Interviewer: The target is transcription and mRNA export factor ENY2 from Platyhelminthes: MTAQREEVRRRLNDLLTRTGERDKIRAKVEESLKKSNWEEKMKVCCREYIKEKGVDNVSIDDIIMGVTTAARNAVSKEIKAETLQRLTLFMEKHNIDVE

The starting nanobody, numbered sequentially, is: QVQLVESGGGLVQPGGSLRLSCVDSRSSFGVISSNWYRQAPGKERELVAALIFGSRAVYADSVKGRFTISRDNAKNTVYLQMRDLKPEDTAVYYCNLLLPFLSDDDPWGQGTQVTVSS

The predicted pose of the binder on its target:
């Protein structure tokens, strides 16, 4: 069970890299984020967060943690679901069994 | 695979200046934060400066007023300008980029050594 799952994960990572599919998925996600104006919205949210907390009232580590969590949570469910679907189809194409 | 290359370190006297560079050959879009860390022997790696979405700089208290972080998007390069260097700034300095999707466990680079000594 565990050994089989590790072999599947290793094979998937190798194929994603060798076929260029990892780069294609990354490019698709970046395109979708650009179309959604995600970066500009996050700049506004971060500016307001830092202003509200006051940069002298929180540590740099706390600021980065909060900003990172918010930015990643703002990646839409649709982008995440599309990425998962693309990975699933890729695994089927290359006969990678998740069971 | 992400390759971040740090450079610009060296041996300087107290009160001196250095500018560190971090080149990322891969991407300029969607970077949540460009971060500089340092690690002195026997200590944990600590975050010293961050440039959030390429516009808002934040610093650790220990370097505030002496270090400045900036980015040149045309060169995909992040800089850490260090002034008024002190012996306590002696460390290996590393850069790191935070991205919007879950990060792979990208390995840390070799870093660049900064030594502040008379």

Designer: All structures and binding outcomes here are computed, not measured.

Interviewer: The first trial changes the binder's Pro100 to Leu. This CDR3 proline rests against target Leu33 and Trp38.

Designer: The substitution is predicted to be tolerated, with no gain, so the starting design stays the parent. Leucine keeps Trp38 and trades Leu33 for target Ala71 and Arg72, apparently an even exchange.

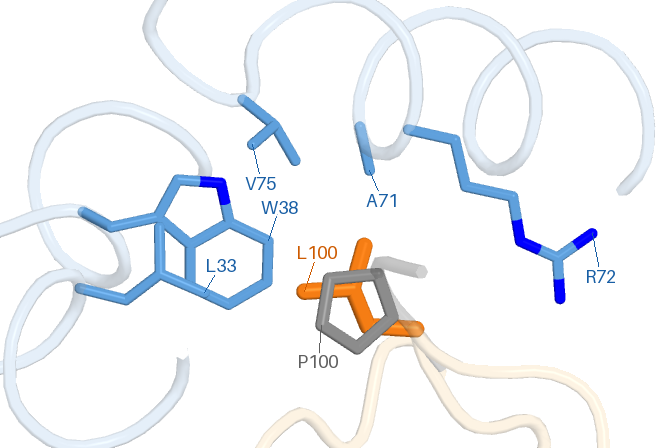
Pro100 to Leu near target Leu33, Trp38 and Arg72, with the old side chain gray, the new orange and the target blue. Only one of the repeated predictions is pictured each time, with dashes for its possible hydrogen bonds; a bond that most other predictions lack is treated as absent in the text.

Interviewer: What about Arg26 to Glu, Ser33 to Leu and Phe101 to Pro? The binder's Arg26 meets the target's own Arg26, Ser33 grazes target Ile64, and Phe101 contacts target Arg26 and Val29.

Designer: Predicted binding is much weaker. Leu33 gains target Ile64 and Val67, but Glu26 finds no steady partner and Pro101 hardly reaches the target. Losing the aromatic ring may contribute.

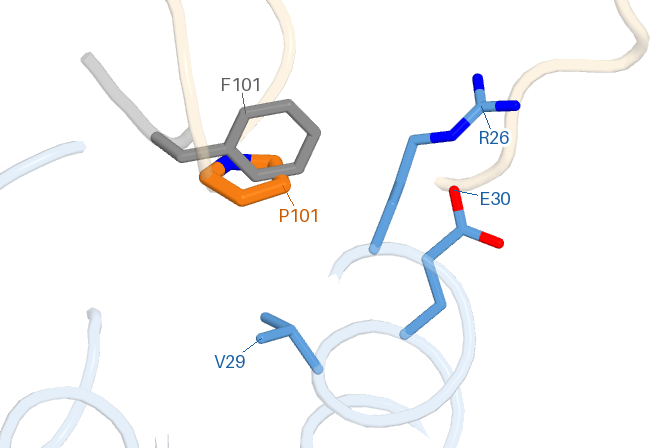
Phe101 to Pro near target Arg26, Val29 and Glu30.

Interviewer: And Phe29 to Thr in CDR1, where the ring lies against target Glu30, Leu33, Lys34 and Glu39?

Designer: That is predicted to be advantageous, and it becomes the parent. Threonine hydrogen-bonds to target Glu30 through side chain and backbone. A small polar residue probably suits these mostly charged surroundings better.

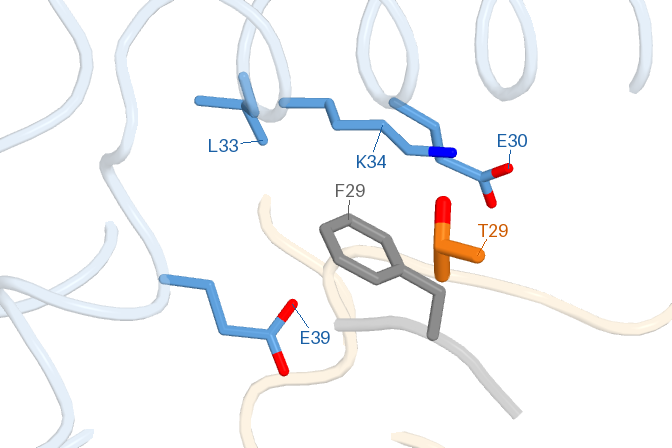
Phe29 to Thr near target Glu30, Leu33, Lys34 and Glu39.

Interviewer: Next come Ser33 to Trp, Asp104 to Gln and Asp105 to Tyr. Ser33 grazes target Ile64, Asp104 pairs with target Arg72, and Asp105 engages target Arg9 and Asn13.

Designer: The set is predicted to be very damaging. No reliable binding arrangement emerges, so lost salt bridges and crowding by tryptophan are only possible causes.

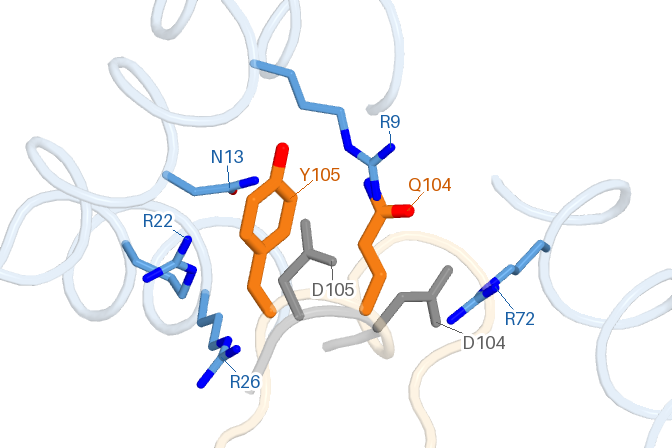
Asp104 to Gln and Asp105 to Tyr, overlaid on the parent's pose, near target Arg9, Asn13 and Arg72.

Interviewer: How does Ile32 to Leu fare? This CDR1 residue touches target Trp38, Thr68 and Ala71.

Designer: It is expected to reduce affinity sharply. Leucine keeps Trp38 and Ala71 but loses Thr68, and the binder's Thr29 loses its side-chain hydrogen bond. The two residues are isomers, so the site seems to need isoleucine's particular shape.

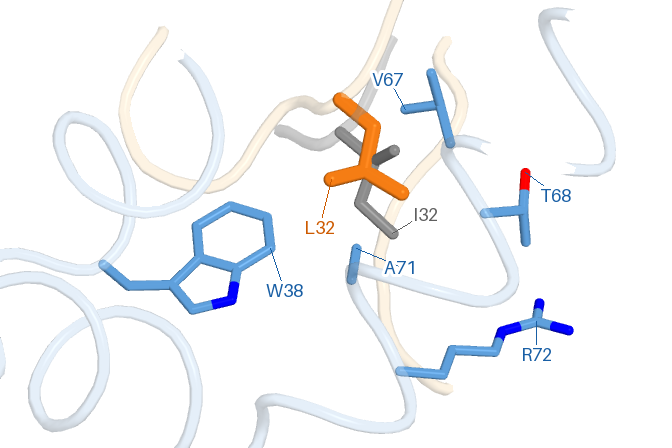
Ile32 to Leu near target Trp38, Thr68 and Ala71.

Interviewer: Take Ser55 to Asp, Pro100 to Tyr and Asp106 to Trp. Ser55 brushes target Lys43, Pro100 contacts target Leu33, Trp38 and Arg72, and Asp106 pairs with target Arg26.

Designer: Together they are predicted to be harmless, and the parent stays. Asp55 forms a salt bridge with target Arg47, and Tyr100 adds target Val29 and Glu30. Trp106 has no lasting contact and Thr29 loses its hydrogen bonds, so gains and losses may cancel.

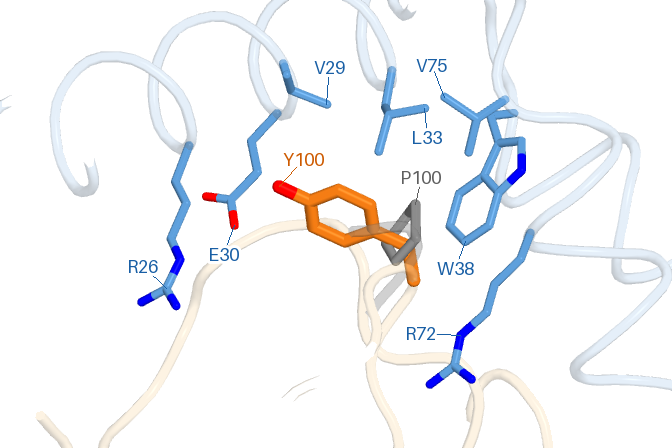
Pro100 to Tyr near target Val29, Glu30, Leu33 and Trp38.

Interviewer: What of Thr29 to Ser, Arg56 to Phe and Asp105 to Glu? These residues currently meet target Glu30, Ile50, and Arg9 with Asn13, respectively.

Designer: Predicted binding is about the same, so none is kept. Serine preserves the bonds to Glu30, suggesting a hydroxyl suffices. Phe56 adds target Lys43, Cys46 and Arg47, perhaps offsetting the contacts that Glu105 gives up.

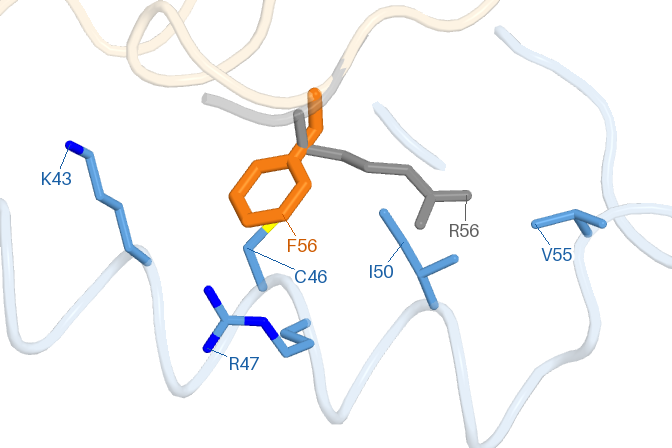
Arg56 to Phe near target Lys43, Cys46, Arg47 and Ile50.

Interviewer: Then Ser55 to Glu, Leu102 to Phe and Ser103 to Pro? Ser55 brushes target Lys43, Leu102 meets target Arg22, Ile25 and Arg26, and Ser103 hydrogen-bonds to target Arg72.

Designer: These are expected to enhance affinity, and all enter the parent. Glu55 pairs with target Arg47, Phe102 nestles against target Ile25, Thr83 and Leu87, and Pro103 sits on Arg22, Ile25 and Arg26. The binder's Asp104 and Asp106 swap partners, now taking target Arg26 and Arg72 respectively. Proline may brace a reshaped CDR3, though no single substitution can be credited.

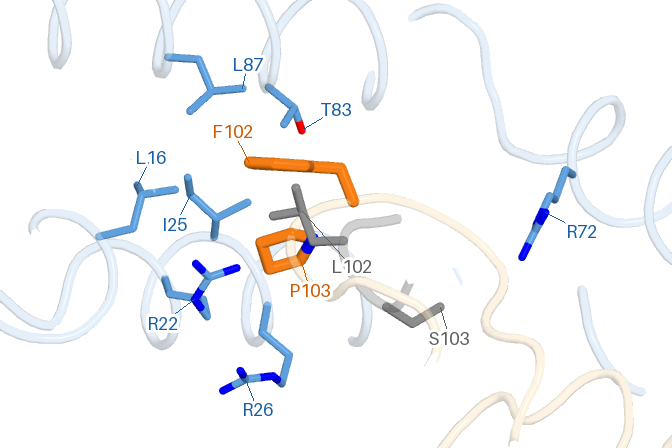
Leu102 to Phe and Ser103 to Pro near target Arg22, Ile25, Thr83 and Leu87.

Interviewer: What happens with Pro100 to Asp, beside target Leu33 and Trp38?

Designer: It is predicted to be very harmful. Aspartate touches the same residues, but Phe102 and Pro103 lose some of their packing. Since leucine and tyrosine were accommodated in earlier parents, the likely problem is a charge against this hydrophobic patch.

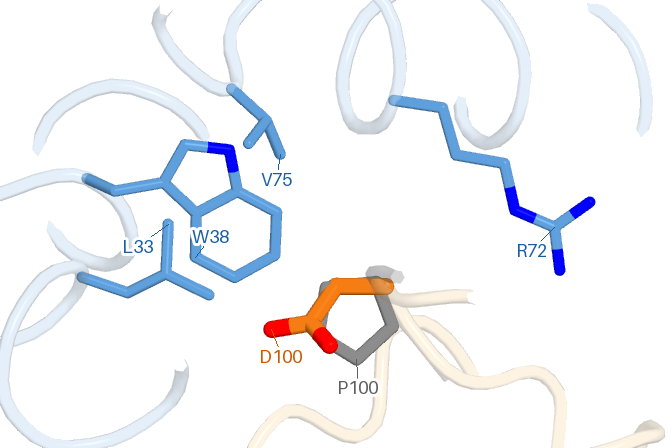
Pro100 to Asp near target Leu33 and Trp38.

Interviewer: Consider Gly30 to Ile, Val31 to Ile and Val58 to Ile. Gly30 skims target Trp38 and Glu39, Val31 has no steady partner, and Val58 touches target Ile60.

Designer: They are predicted to be tolerated, leaving the parent unchanged. Ile30 packs against target Glu30, Leu33, Lys34 and Trp38, Ile31 stays unengaged, and Ile58 adds target Ile63 and Ile64, while the binder's Leu47 loses Ile64. The contacts don't explain why extra packing brings no gain.

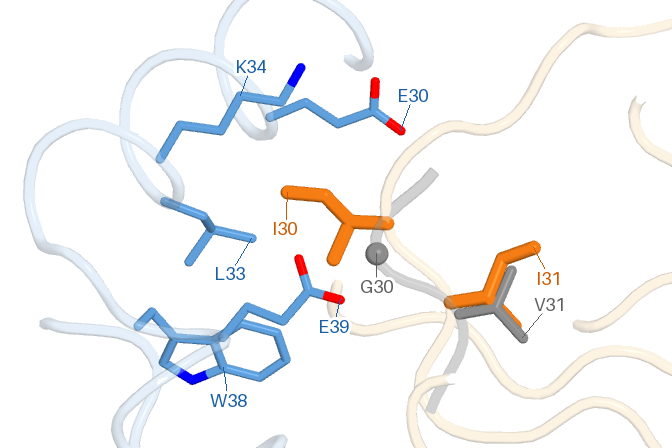
Gly30 to Ile and Val31 to Ile near target Leu33, Lys34 and Trp38.

Interviewer: And Arg26 to Ala, Ile32 to Val and Arg56 to Gly? Arg26 meets target Arg26, Ile32 meets target Trp38, Thr68 and Ala71, and Arg56 meets target Ile50.

Designer: Predicted binding is far weaker. Ala26 and Gly56 disengage, and valine misses Thr68 just as leucine did. That fits a shape requirement at position 32, although the other substitutions may contribute.

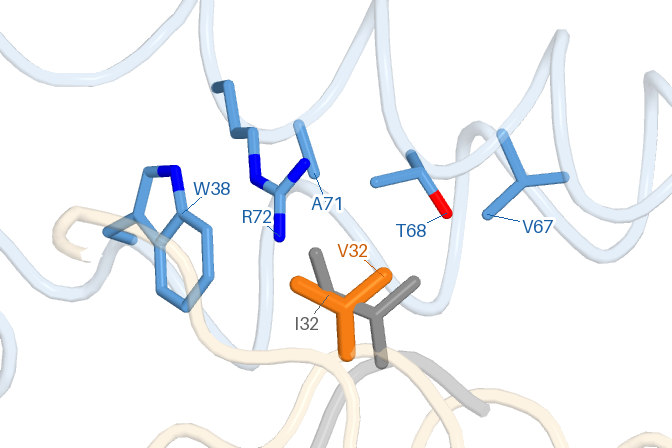
Ile32 to Val near target Trp38, Thr68 and Ala71.

Interviewer: How about Leu99 to Gln, Phe102 to Gln and Asp106 to Trp? Leu99's backbone and Asp106 both engage target Arg72, while Phe102 contacts target Ile25, Thr83 and Leu87.

Designer: The combination is predicted to be damaging. Gln99 hydrogen-bonds to target Glu30, but Gln102 leaves its largely nonpolar site, the salt bridge at 106 disappears, and Pro103 loses contacts. CDR3 probably loses its anchoring.

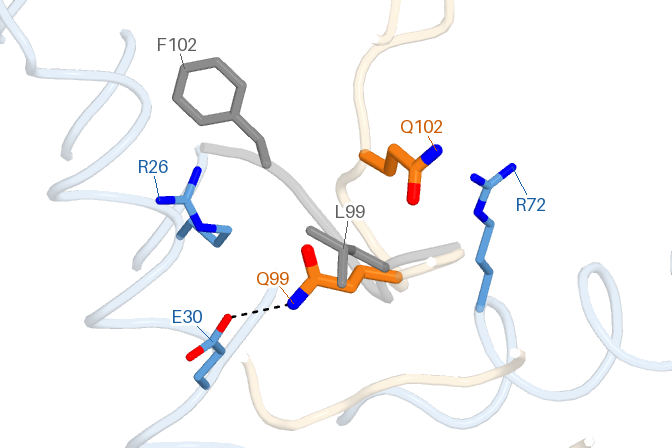
Phe102 to Gln and Leu99 to Gln, with the parent overlaid on the new pose, near target Arg26, Glu30 and Arg72.

Interviewer: Now Gly30 to Ile, Phe102 to Leu and Pro103 to Ser. Gly30 skims target Trp38 and Glu39, Phe102 lies on target Ile25, Thr83 and Leu87, and Pro103 on target Arg22, Ile25 and Arg26.

Designer: This is expected to reduce affinity. Ile30 touches Trp38, but neither restored CDR3 residue holds the target. Ile30 was accommodated earlier, which points toward losing the phenylalanine and proline pair.

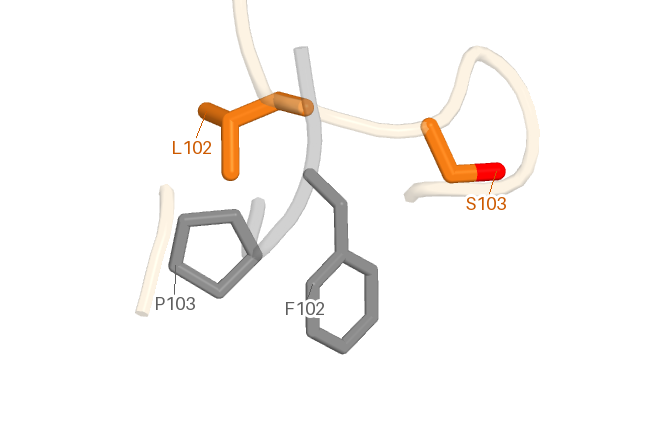
Phe102 to Leu and Pro103 to Ser, with the parent overlaid on the new pose and no target residue near enough to draw.

Interviewer: What about Thr29 to Ser, Glu55 to Asp and Pro103 to Ser? Thr29 bonds to target Glu30, Glu55 meets target Lys43 and Arg47, and Pro103 meets target Arg22, Ile25 and Arg26.

Designer: Predicted binding is weaker. Ser29 keeps its hydrogen bond and Asp55 its salt bridge, whereas Ser103 merely brushes target Arg72 and Asp104 loses its partner. Removing the proline is the likeliest cause.

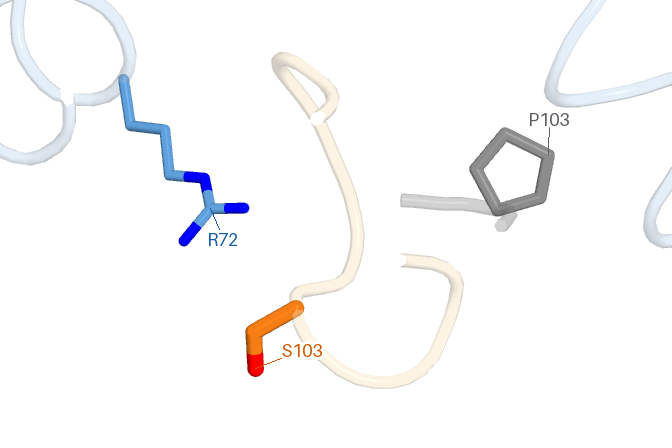
Pro103 to Ser, with the parent overlaid on the new pose, near target Arg72.

Interviewer: And Ile32 to Tyr, Phe53 to Leu and Pro100 to Asp? All three original residues touch target Trp38, and Phe53 also meets target Glu39, Met42 and Lys43.

Designer: They are predicted to be severely damaging, and no dependable complex emerges. Asp100 was already harmful alone and position 32 appears sensitive, so Leu53's effect can't be separated.

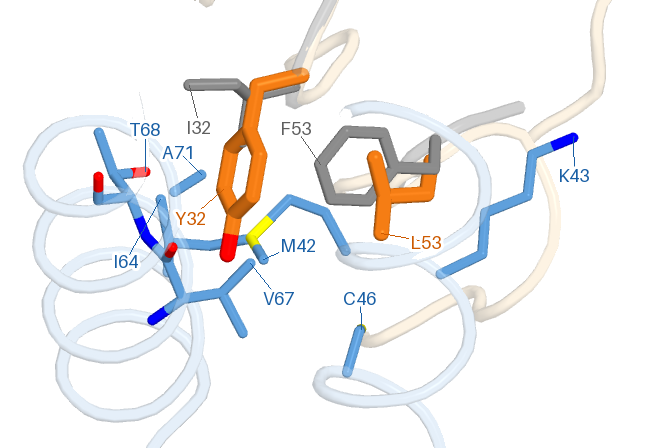
Ile32 to Tyr and Phe53 to Leu, overlaid on the parent's pose, near target Met42, Cys46, Thr68 and Ala71.

Interviewer: What of Ser28 to Ile, Gly30 to Tyr and Arg56 to Ser? Ser28 has no steady partner, Gly30 skims target Trp38 and Glu39, and Arg56 touches target Ile50.

Designer: These are predicted to be helpful and are carried forward. Tyr30 spreads over target Glu30, Leu33, Trp38 and Glu39, while Ile28 stays unengaged and Ser56 makes only glancing contact. Isoleucine at 30 brought no evident gain, so the aromatic ring may matter, but it isn't tested alone.

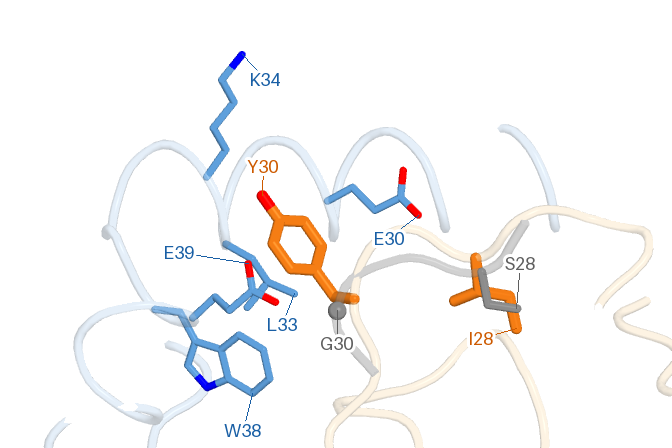
Gly30 to Tyr and Ser28 to Ile near target Glu30, Leu33, Trp38 and Glu39.

Interviewer: Which design is best overall?

Designer: That last one, with predicted binding far stronger than at the start and a confidently modelled interface: QVQLVESGGGLVQPGGSLRLSCVDSRSITYVISSNWYRQAPGKERELVAALIFGESAVYADSVKGRFTISRDNAKNTVYLQMRDLKPEDTAVYYCNLLLPFFPDDDPWGQGTQVTVSS

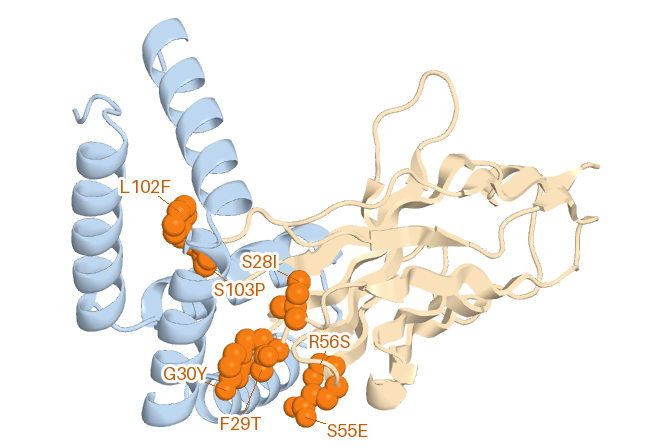
The final complex, with the target pale blue, the binder pale orange and changed side chains as orange spheres.

Interviewer: So what does this target want from a binder?

Designer: The predictions favor nonpolar and aromatic packing around target Trp38, supplied by the binder's Tyr30, Ile32, Phe53 and Pro100. Binder Leu47, Ala50, Ile52 and Val58 cover the patch around target Ile60 and Ile64. In CDR3, Phe101, Phe102 and Pro103 pack against the target helices bearing Ile25 and Thr83.

They also favor a small hydroxyl residue at binder position 29 for target Glu30, and acidic residues at 55, 104 and 106 for target Arg47, Arg26 and Arg72. Avoid reshaping Ile32, putting aspartate at 100 or giving up the Phe102 and Pro103 pair, and don't assume that more contacts mean stronger predicted binding.